The target is Mini-ribonuclease 3 from the Terrabacteria group.

Target sequence: MNNYQMLNGSNLAYVGDAYFELRVRIHLLEKGITKNAQLRKISIKYVSAWAHQHIFENLKQYLTTDEMQYFLRGRNNAPHGYRKNVDHTTYIVSTGFEAVIGYLYLKGEKERLDELIEMIFSIVESGE

Starting minibinder sequence: SNAEEVRSALRTRKMLLDLARQLWKNAGKSPRGAASYRQVVARGRRFAQRASRRNPALAGSLEEFDRSVAEIEQ

Predicted starting complex, target first:
């Protein structure tokens, strides 16, 4: 898809959410985790809004200028309204994080996206 | 671009070394801390190997990474 520049931050986060979840699910299976209860419990450390916020705080200085601009598009364009069980700051940062992933995916930056995801997994797993 | 690829790879290496340095401080305190350190080092080595194969400007990346790890462990 070559019209990603026309998408708002919420649209990009919509894509990034799905793609990042896919990469996390594959990653956990590759680590040998195959029991559904364990998959659900462990995945929260990667895919929750709080995980996204933690990841971003440790990732942000390593983002390119363009990647940071798309983070801001997602953060600043997060849907208005009540989000049960997630504070507002966590939610908008999570949306920004997902927007970066969606941006790189739709642009076709496969190598950079793979590098970024490896950095992300290192951040999550270093806190274990 | 080639220059952007090099900058990106160096940025990733710095992040992985920064994490390794942070984890080294606690690596001797528990088996879990030691395992976390080894995992980040192993990931960083794999990243450096791939980068060196993909781009001649990064040919020394694995040796530089290993030297940096040796410095951390001193």

All structures and outcomes here are computed predictions, and none has been confirmed by experiment.

The first variant changes S to K at position 36, in helix 2 of a starting binder that cannot be placed reliably on the target. Once this substitution is made, the predicted interaction is strengthened, and the variant becomes the current lead. Binder K36 hydrogen-bonds to the backbone of target S126 and rests against S126 and E128. The long, positive side chain probably helps by reaching the target's acidic C-terminal end.

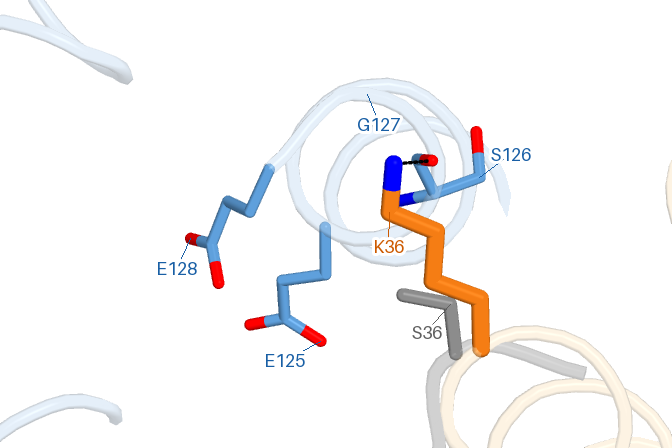
S to K at position 36, with the old side chain in gray, the new one in orange and target E125, S126, G127 and E128 in blue. Throughout, dashed lines are the polar contacts of just the one model drawn; only those that persist from model to model count as bonds in the text.

In helix 1, S to R at position 8 replaces a serine that hydrogen-bonds to target E115. With this substitution, the binder is predicted to bind just as tightly, and the current lead stays. R8 forms a salt bridge with target E109 and lies against T64 and R112, whose like charge may offset the benefit.

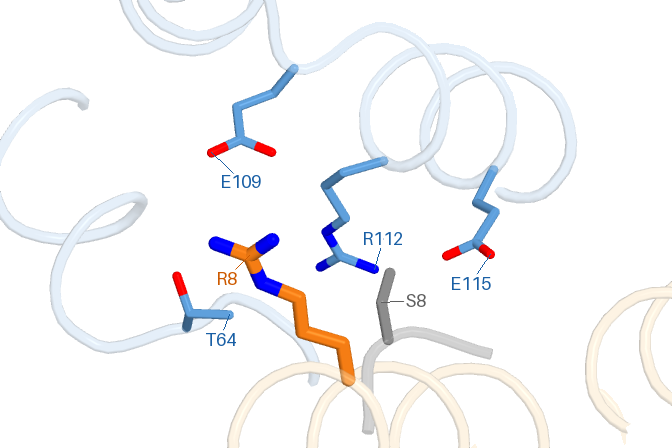
S to R at position 8, with target T64, E109, R112 and E115.

The next variant pairs S to R at position 8 with M to F at position 15, where the helix 1 methionine contacts target Y62, M119 and I123. In the model it engages the target more strongly than the current lead, and both substitutions are carried forward. R8 again pairs with target E109, binder T12 gains a hydrogen bond to target R112, and F15 adds target S122 to the methionine's partners. Since R8 alone makes no difference, the gain likely comes from the ring covering this largely hydrophobic patch more fully.

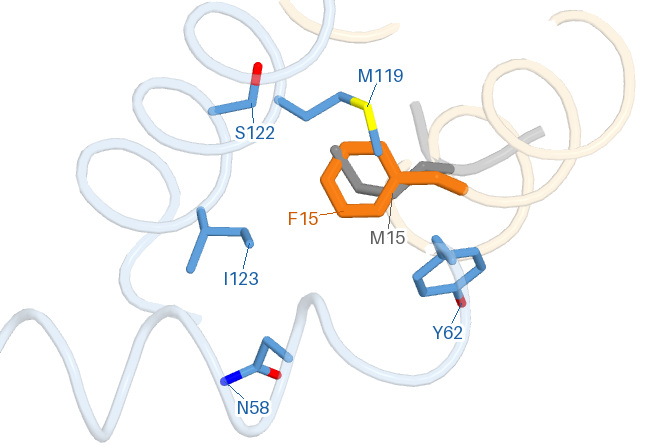
M to F at position 15, with target Y62, M119, S122 and I123.

P to E at position 31 alters a helix 2 residue with no consistent target contact. Put simply, the binder is expected to stick just as before, and the substitution is not kept. E31 also finds no lasting partner, although neighboring binder R32 gains a hydrogen bond to the backbone of target E128.

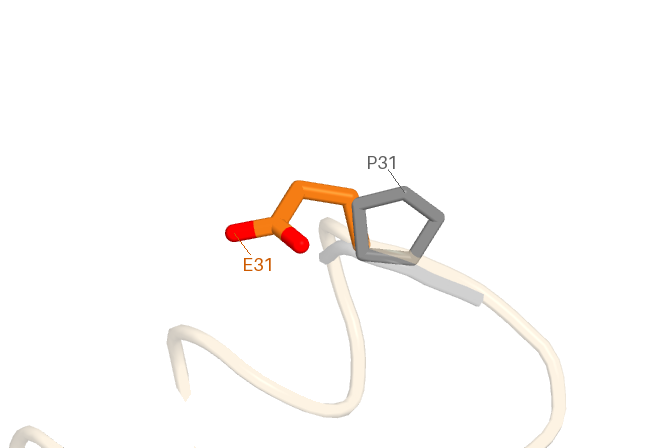
P to E at position 31, with no target residue near enough to draw.

Further along helix 2, F to L at position 47 replaces a ring that lies against target E115. Compared with the current lead, this binder shows a gain in predicted affinity and takes its place. L47 contacts target E118, while binder R32, Q39 and R43 gain contacts with target E128, E125 and F121, respectively. The smaller side chain may let the whole helix settle more closely.

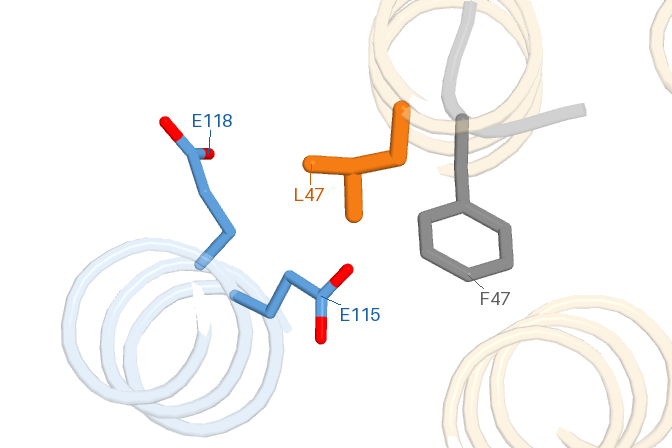
F to L at position 47, with target E115 and E118.

R to H at position 43 changes a helix 2 arginine that forms salt bridges with target E118 and E125, hydrogen-bonds to S122 and leans on F121. Modeling suggests that the binder loses a great deal of affinity, so R43 stays. H43 hydrogen-bonds to target E118 and S122 but makes neither salt bridge, and binder R46 and L47 lose their contacts with target E118. A short, mostly neutral histidine probably cannot span the two glutamates.

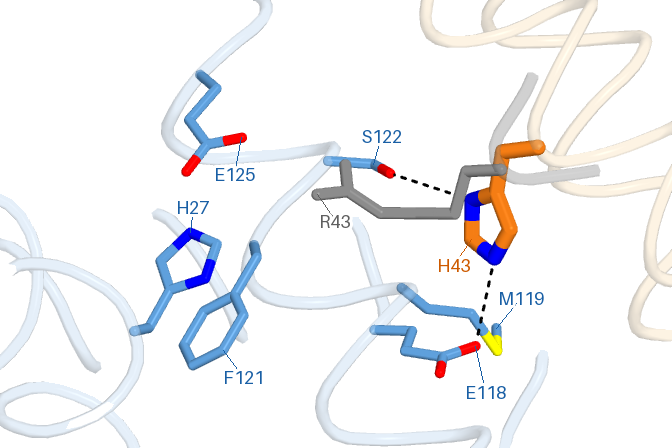
R to H at position 43, with target E118, F121, S122 and E125.

Another variant combines R to H at position 43 with R to W at position 11, where the helix 1 arginine rests on target Y62. Once both are made, the predicted interaction is severely undermined, and neither is kept. The binder no longer has a dependable placement from which to read contacts. H43 is very damaging alone, so the tryptophan's effect remains unknown.

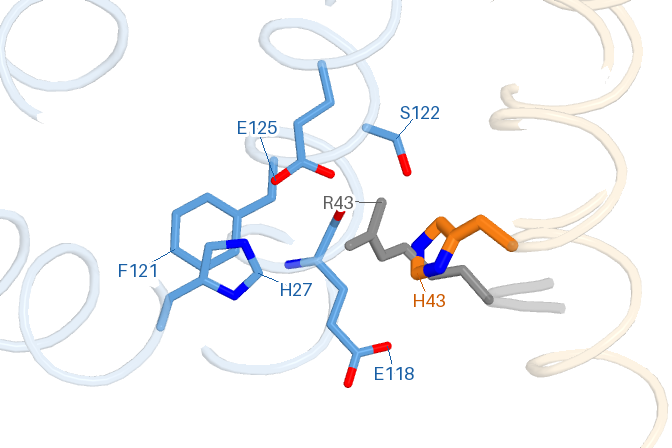
R to H at position 43 in the paired variant, with target E118, F121, S122 and E125.

L to H at position 23 replaces a helix 1 leucine that touches target S126. With histidine, the modeled binder appears to bind less tightly, and L23 is retained. H23 keeps that contact and adds a hydrogen bond, but binder T12, D18 and L19 lose interactions with target R112, Y62 and S126, respectively. The polar ring may shift helix 1 at a cost that its new bond does not repay.

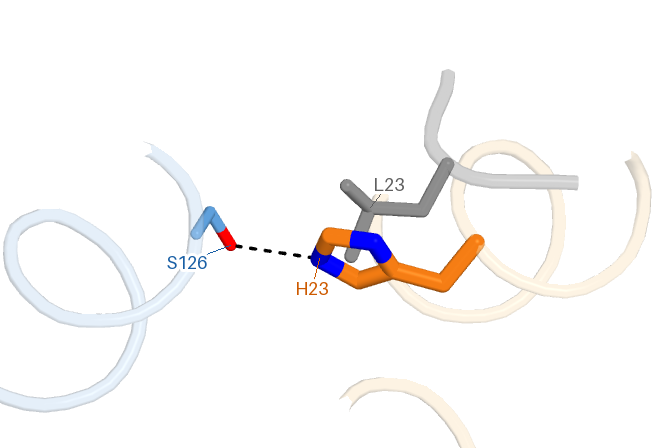
L to H at position 23, with target S126.

R to S at position 11 shortens the side chain lying on target Y62. This variant is predicted to engage the target more strongly and becomes the current lead. S11 hydrogen-bonds to the backbone of target Y62, suggesting that a small polar residue fits this close approach, even though binder E4 now sits near the like-charged target D66.

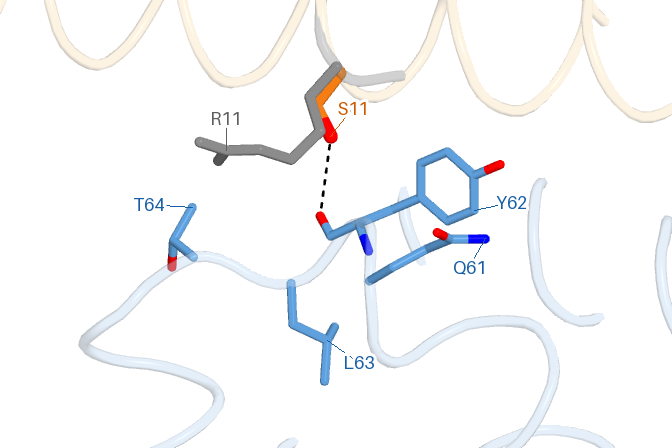
R to S at position 11, with target Q61, Y62, L63 and T64.

Three substitutions then come together: R to Y at position 8, L to F at position 16 and R to N at position 32. Beforehand, R8 pairs with target E109 close to the positive K107 and R112, L16 in helix 1 grazes target S122, and R32 in helix 2 bonds to the backbone of target E128. Put simply, the set makes the binder stick more tightly in the model, and all three are carried forward. Y8 lies against target T64, E109 and R112, F16 against E118 and M119, and N32 only brushes E128. Binder E4 also gains a salt bridge to target K107. Fuller packing and reduced repulsion are both plausible causes, but this variant cannot separate them.

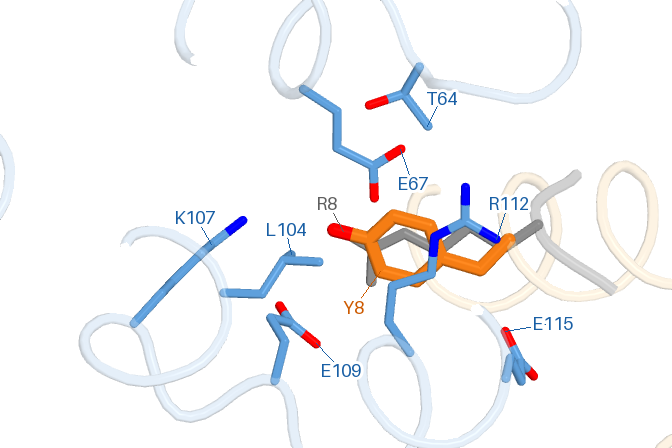
R to Y at position 8, with target T64, K107, E109 and R112.

Y to R at position 8 reverses one of these, removing the ring from target T64, E109 and R112. Compared with the current lead, the binder shows no appreciable change in computed affinity, and Y8 stays. R8 forms salt bridges with target D66 and E109 while sitting near K107 and R112. The tie suggests that the preceding gain owes more to position 16 or 32.

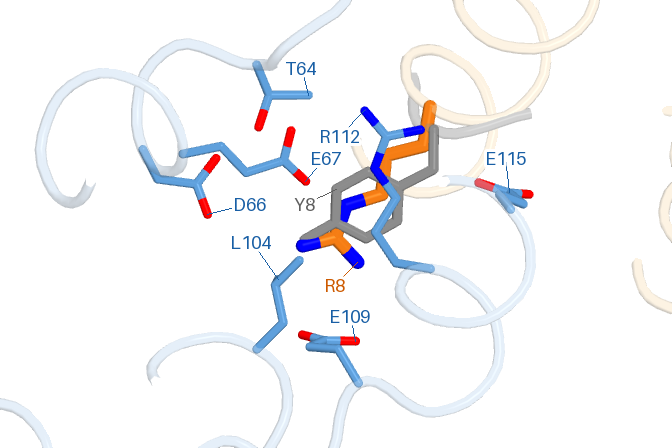
Y to R at position 8, with target T64, D66, E109 and R112.

K to Q at position 36 replaces the lysine that hydrogen-bonds to the backbone of target S126 and E128. Modeling suggests that the binder retains its affinity, and the current lead is unchanged. Q36 bonds to the backbone of target E125 and S126, so reach and hydrogen bonding seem to matter more here than charge.

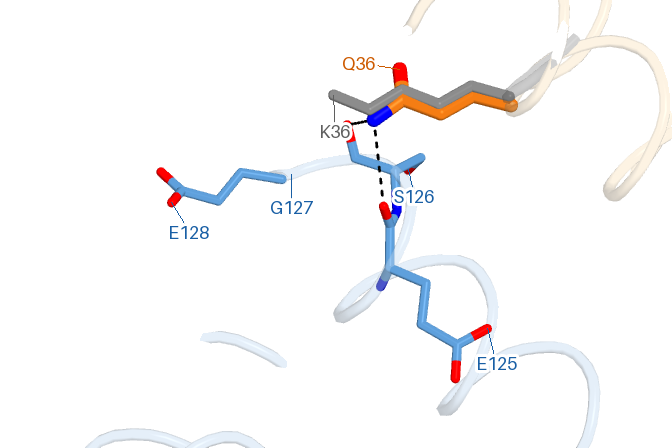
K to Q at position 36, with target E125, S126, G127 and E128.

In helix 1, D to V at position 18 replaces an aspartate that touches and hydrogen-bonds to target Y62. Once the substitution is made, the predicted interaction is preserved, and D18 remains in the current lead. V18 only skims the tyrosine, which implies that the hydrogen bond contributes little on balance.

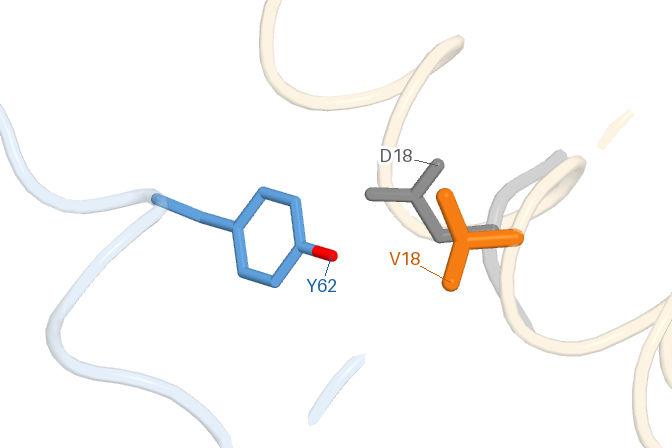
D to V at position 18, with target Y62.

Y to N at position 8 puts a small amide in place of the ring contacting target T64, E109 and R112. With asparagine, the binder is predicted to bind about as tightly, and the variant is not adopted. N8 touches only target R112, while binder E4 loses its salt bridge to target K107 and binder T12 its hydrogen bond to target R112. These interactions appear dispensable.

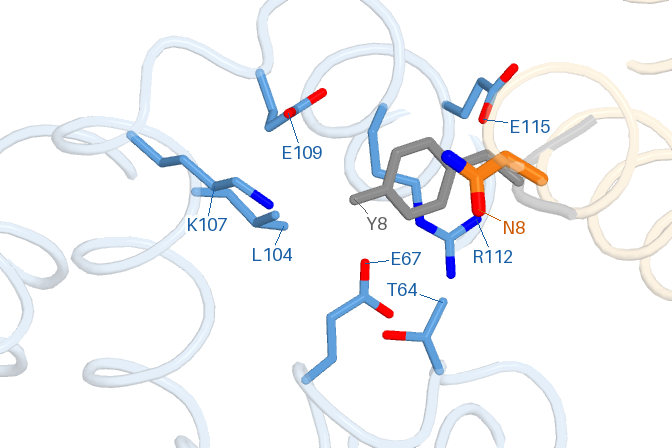
Y to N at position 8, with target T64, K107, E109 and R112.

The next variant joins Y to R at position 8 with N to K at position 32 and A to D at position 57. Y8 has the same target partners as above, N32 brushes target E128, and A57 lies in a loop without a regular partner. In the model it engages the target about as strongly as the current lead, which stays. R8 pairs with target D66 and E109, K32 bonds to the backbone of target E128, and D57 stays unengaged. This tolerance at positions 8 and 32 points indirectly to F16 as the useful member of the earlier trio.

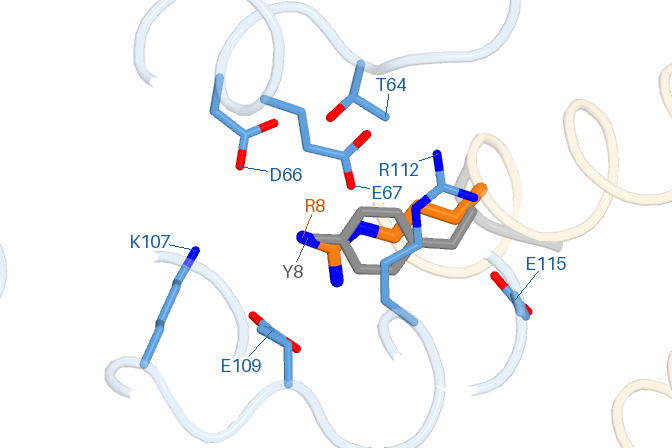
Y to R at position 8, with target D66, K107, E109 and R112.

L to A at position 19 trims a helix 1 residue touching target S122 and S126, while Q to V at position 39 replaces a helix 2 residue hydrogen-bonded to target E125. Put simply, the binder is expected to stick much as before, and neither substitution is kept. Neither new side chain holds a target contact, but binder T12 now meets target M119 and binder R43 lies against target E118, which may compensate.

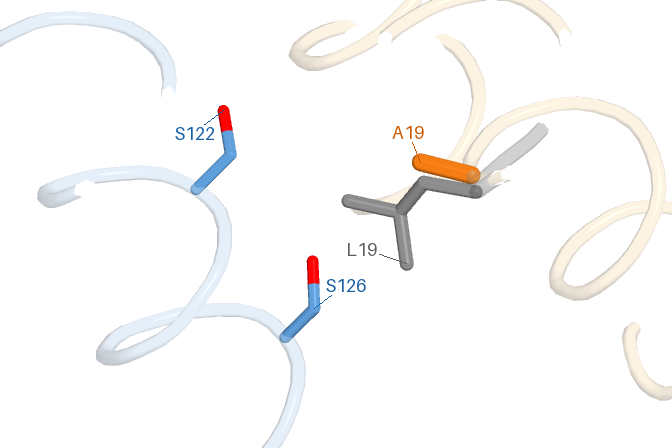
L to A at position 19, with target S122 and S126.

A helix 1 variant combines E to W at position 4, T to Y at position 12 and F to M at position 15. E4 pairs with target K107 near the acidic D66 and E109, T12 hydrogen-bonds to target R112 and E115, and F15 covers target Y62, M119, S122 and I123. Compared with the current lead, this binder shows a large loss of predicted affinity and is set aside. W4 rests on target D66 and Y12 on E115 and M119, without the former polar bonds, while M15 loses target S122. Reversing the earlier gain at position 15 probably contributes, as may the bulk at position 12, but no single cause is isolated.

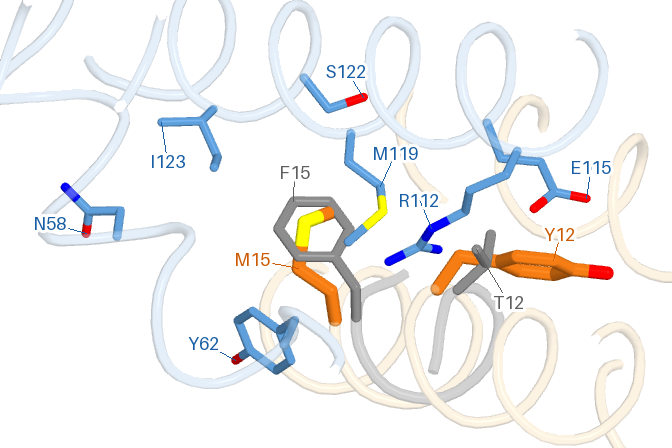
F to M at position 15 and T to Y at position 12, with target Y62, R112, E115, M119, S122 and I123.

T to K at position 12, D to E at position 18 and R to H at position 43 together alter the threonine bonded to target R112 and E115, the aspartate on target Y62 and the arginine bridging target E118 and E125. Modeling suggests a steep loss of affinity, and the current lead stands. No trustworthy binding arrangement emerges, so contacts cannot explain the result. H43 could account for it alone, leaving the other two effects unresolved.

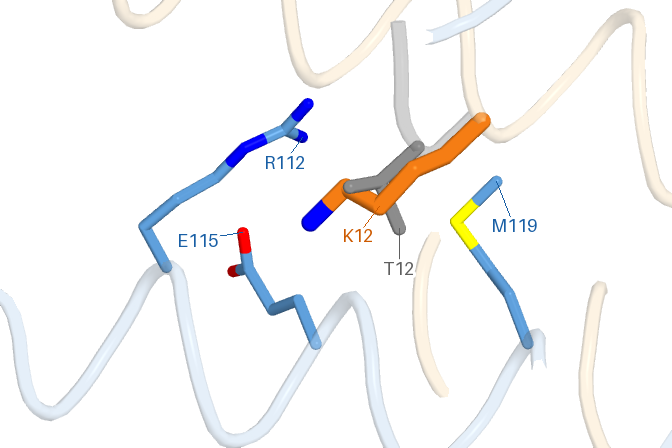
T to K at position 12, with target R112, E115 and M119.

The best design overall is the current lead, which carries Y8, S11, F15, F16, N32, K36 and L47. It is predicted to bind far better than the start, with a confidently modeled interface.

Final sequence: SNAEEVRYALSTRKFFLDLARQLWKNAGKSPNGAAKYRQVVARGRRLAQRASRRNPALAGSLEEFDRSVAEIEQ

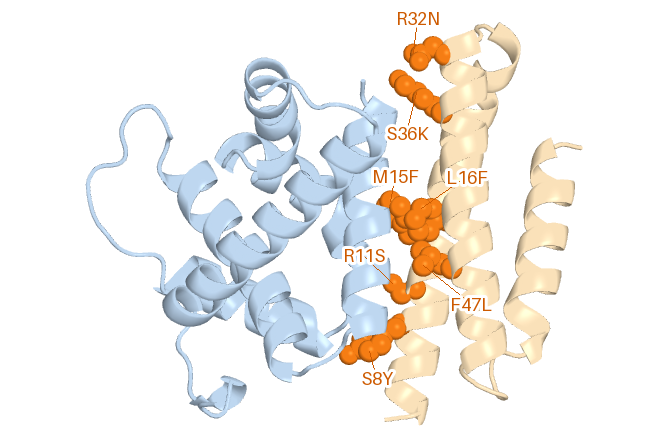
The final complex, with the target in pale blue, the binder in pale orange and the side chains that differ from the start as orange spheres.

Against this target, the predictions favor a binder that covers a hydrophobic patch with helix 1 and meets an acidic stretch with helix 2. On helix 1, they favor phenylalanine at position 15 over target Y62, M119 and I123, a small hydrogen-bonding residue at 11 and leucine at 23. Phenylalanine at 16 and threonine at 12 have only indirect support. On helix 2, they favor arginine at 43 between target E118 and E125, leucine rather than phenylalanine at 47, and a long hydrogen-bond donor at 36 that reaches the backbone around target S126. Binder R46 and R50 add salt bridges to target E118, E111 and D114, although neither is varied.

Binder positions 8, 18, 19, 31, 32, 39 and 57 tolerate substitution, in some cases tested only in combination. The predictions disfavor histidine at 43 most consistently, and also histidine at 23 and the combination of bulky aromatics at 4 and 12 with methionine at 15.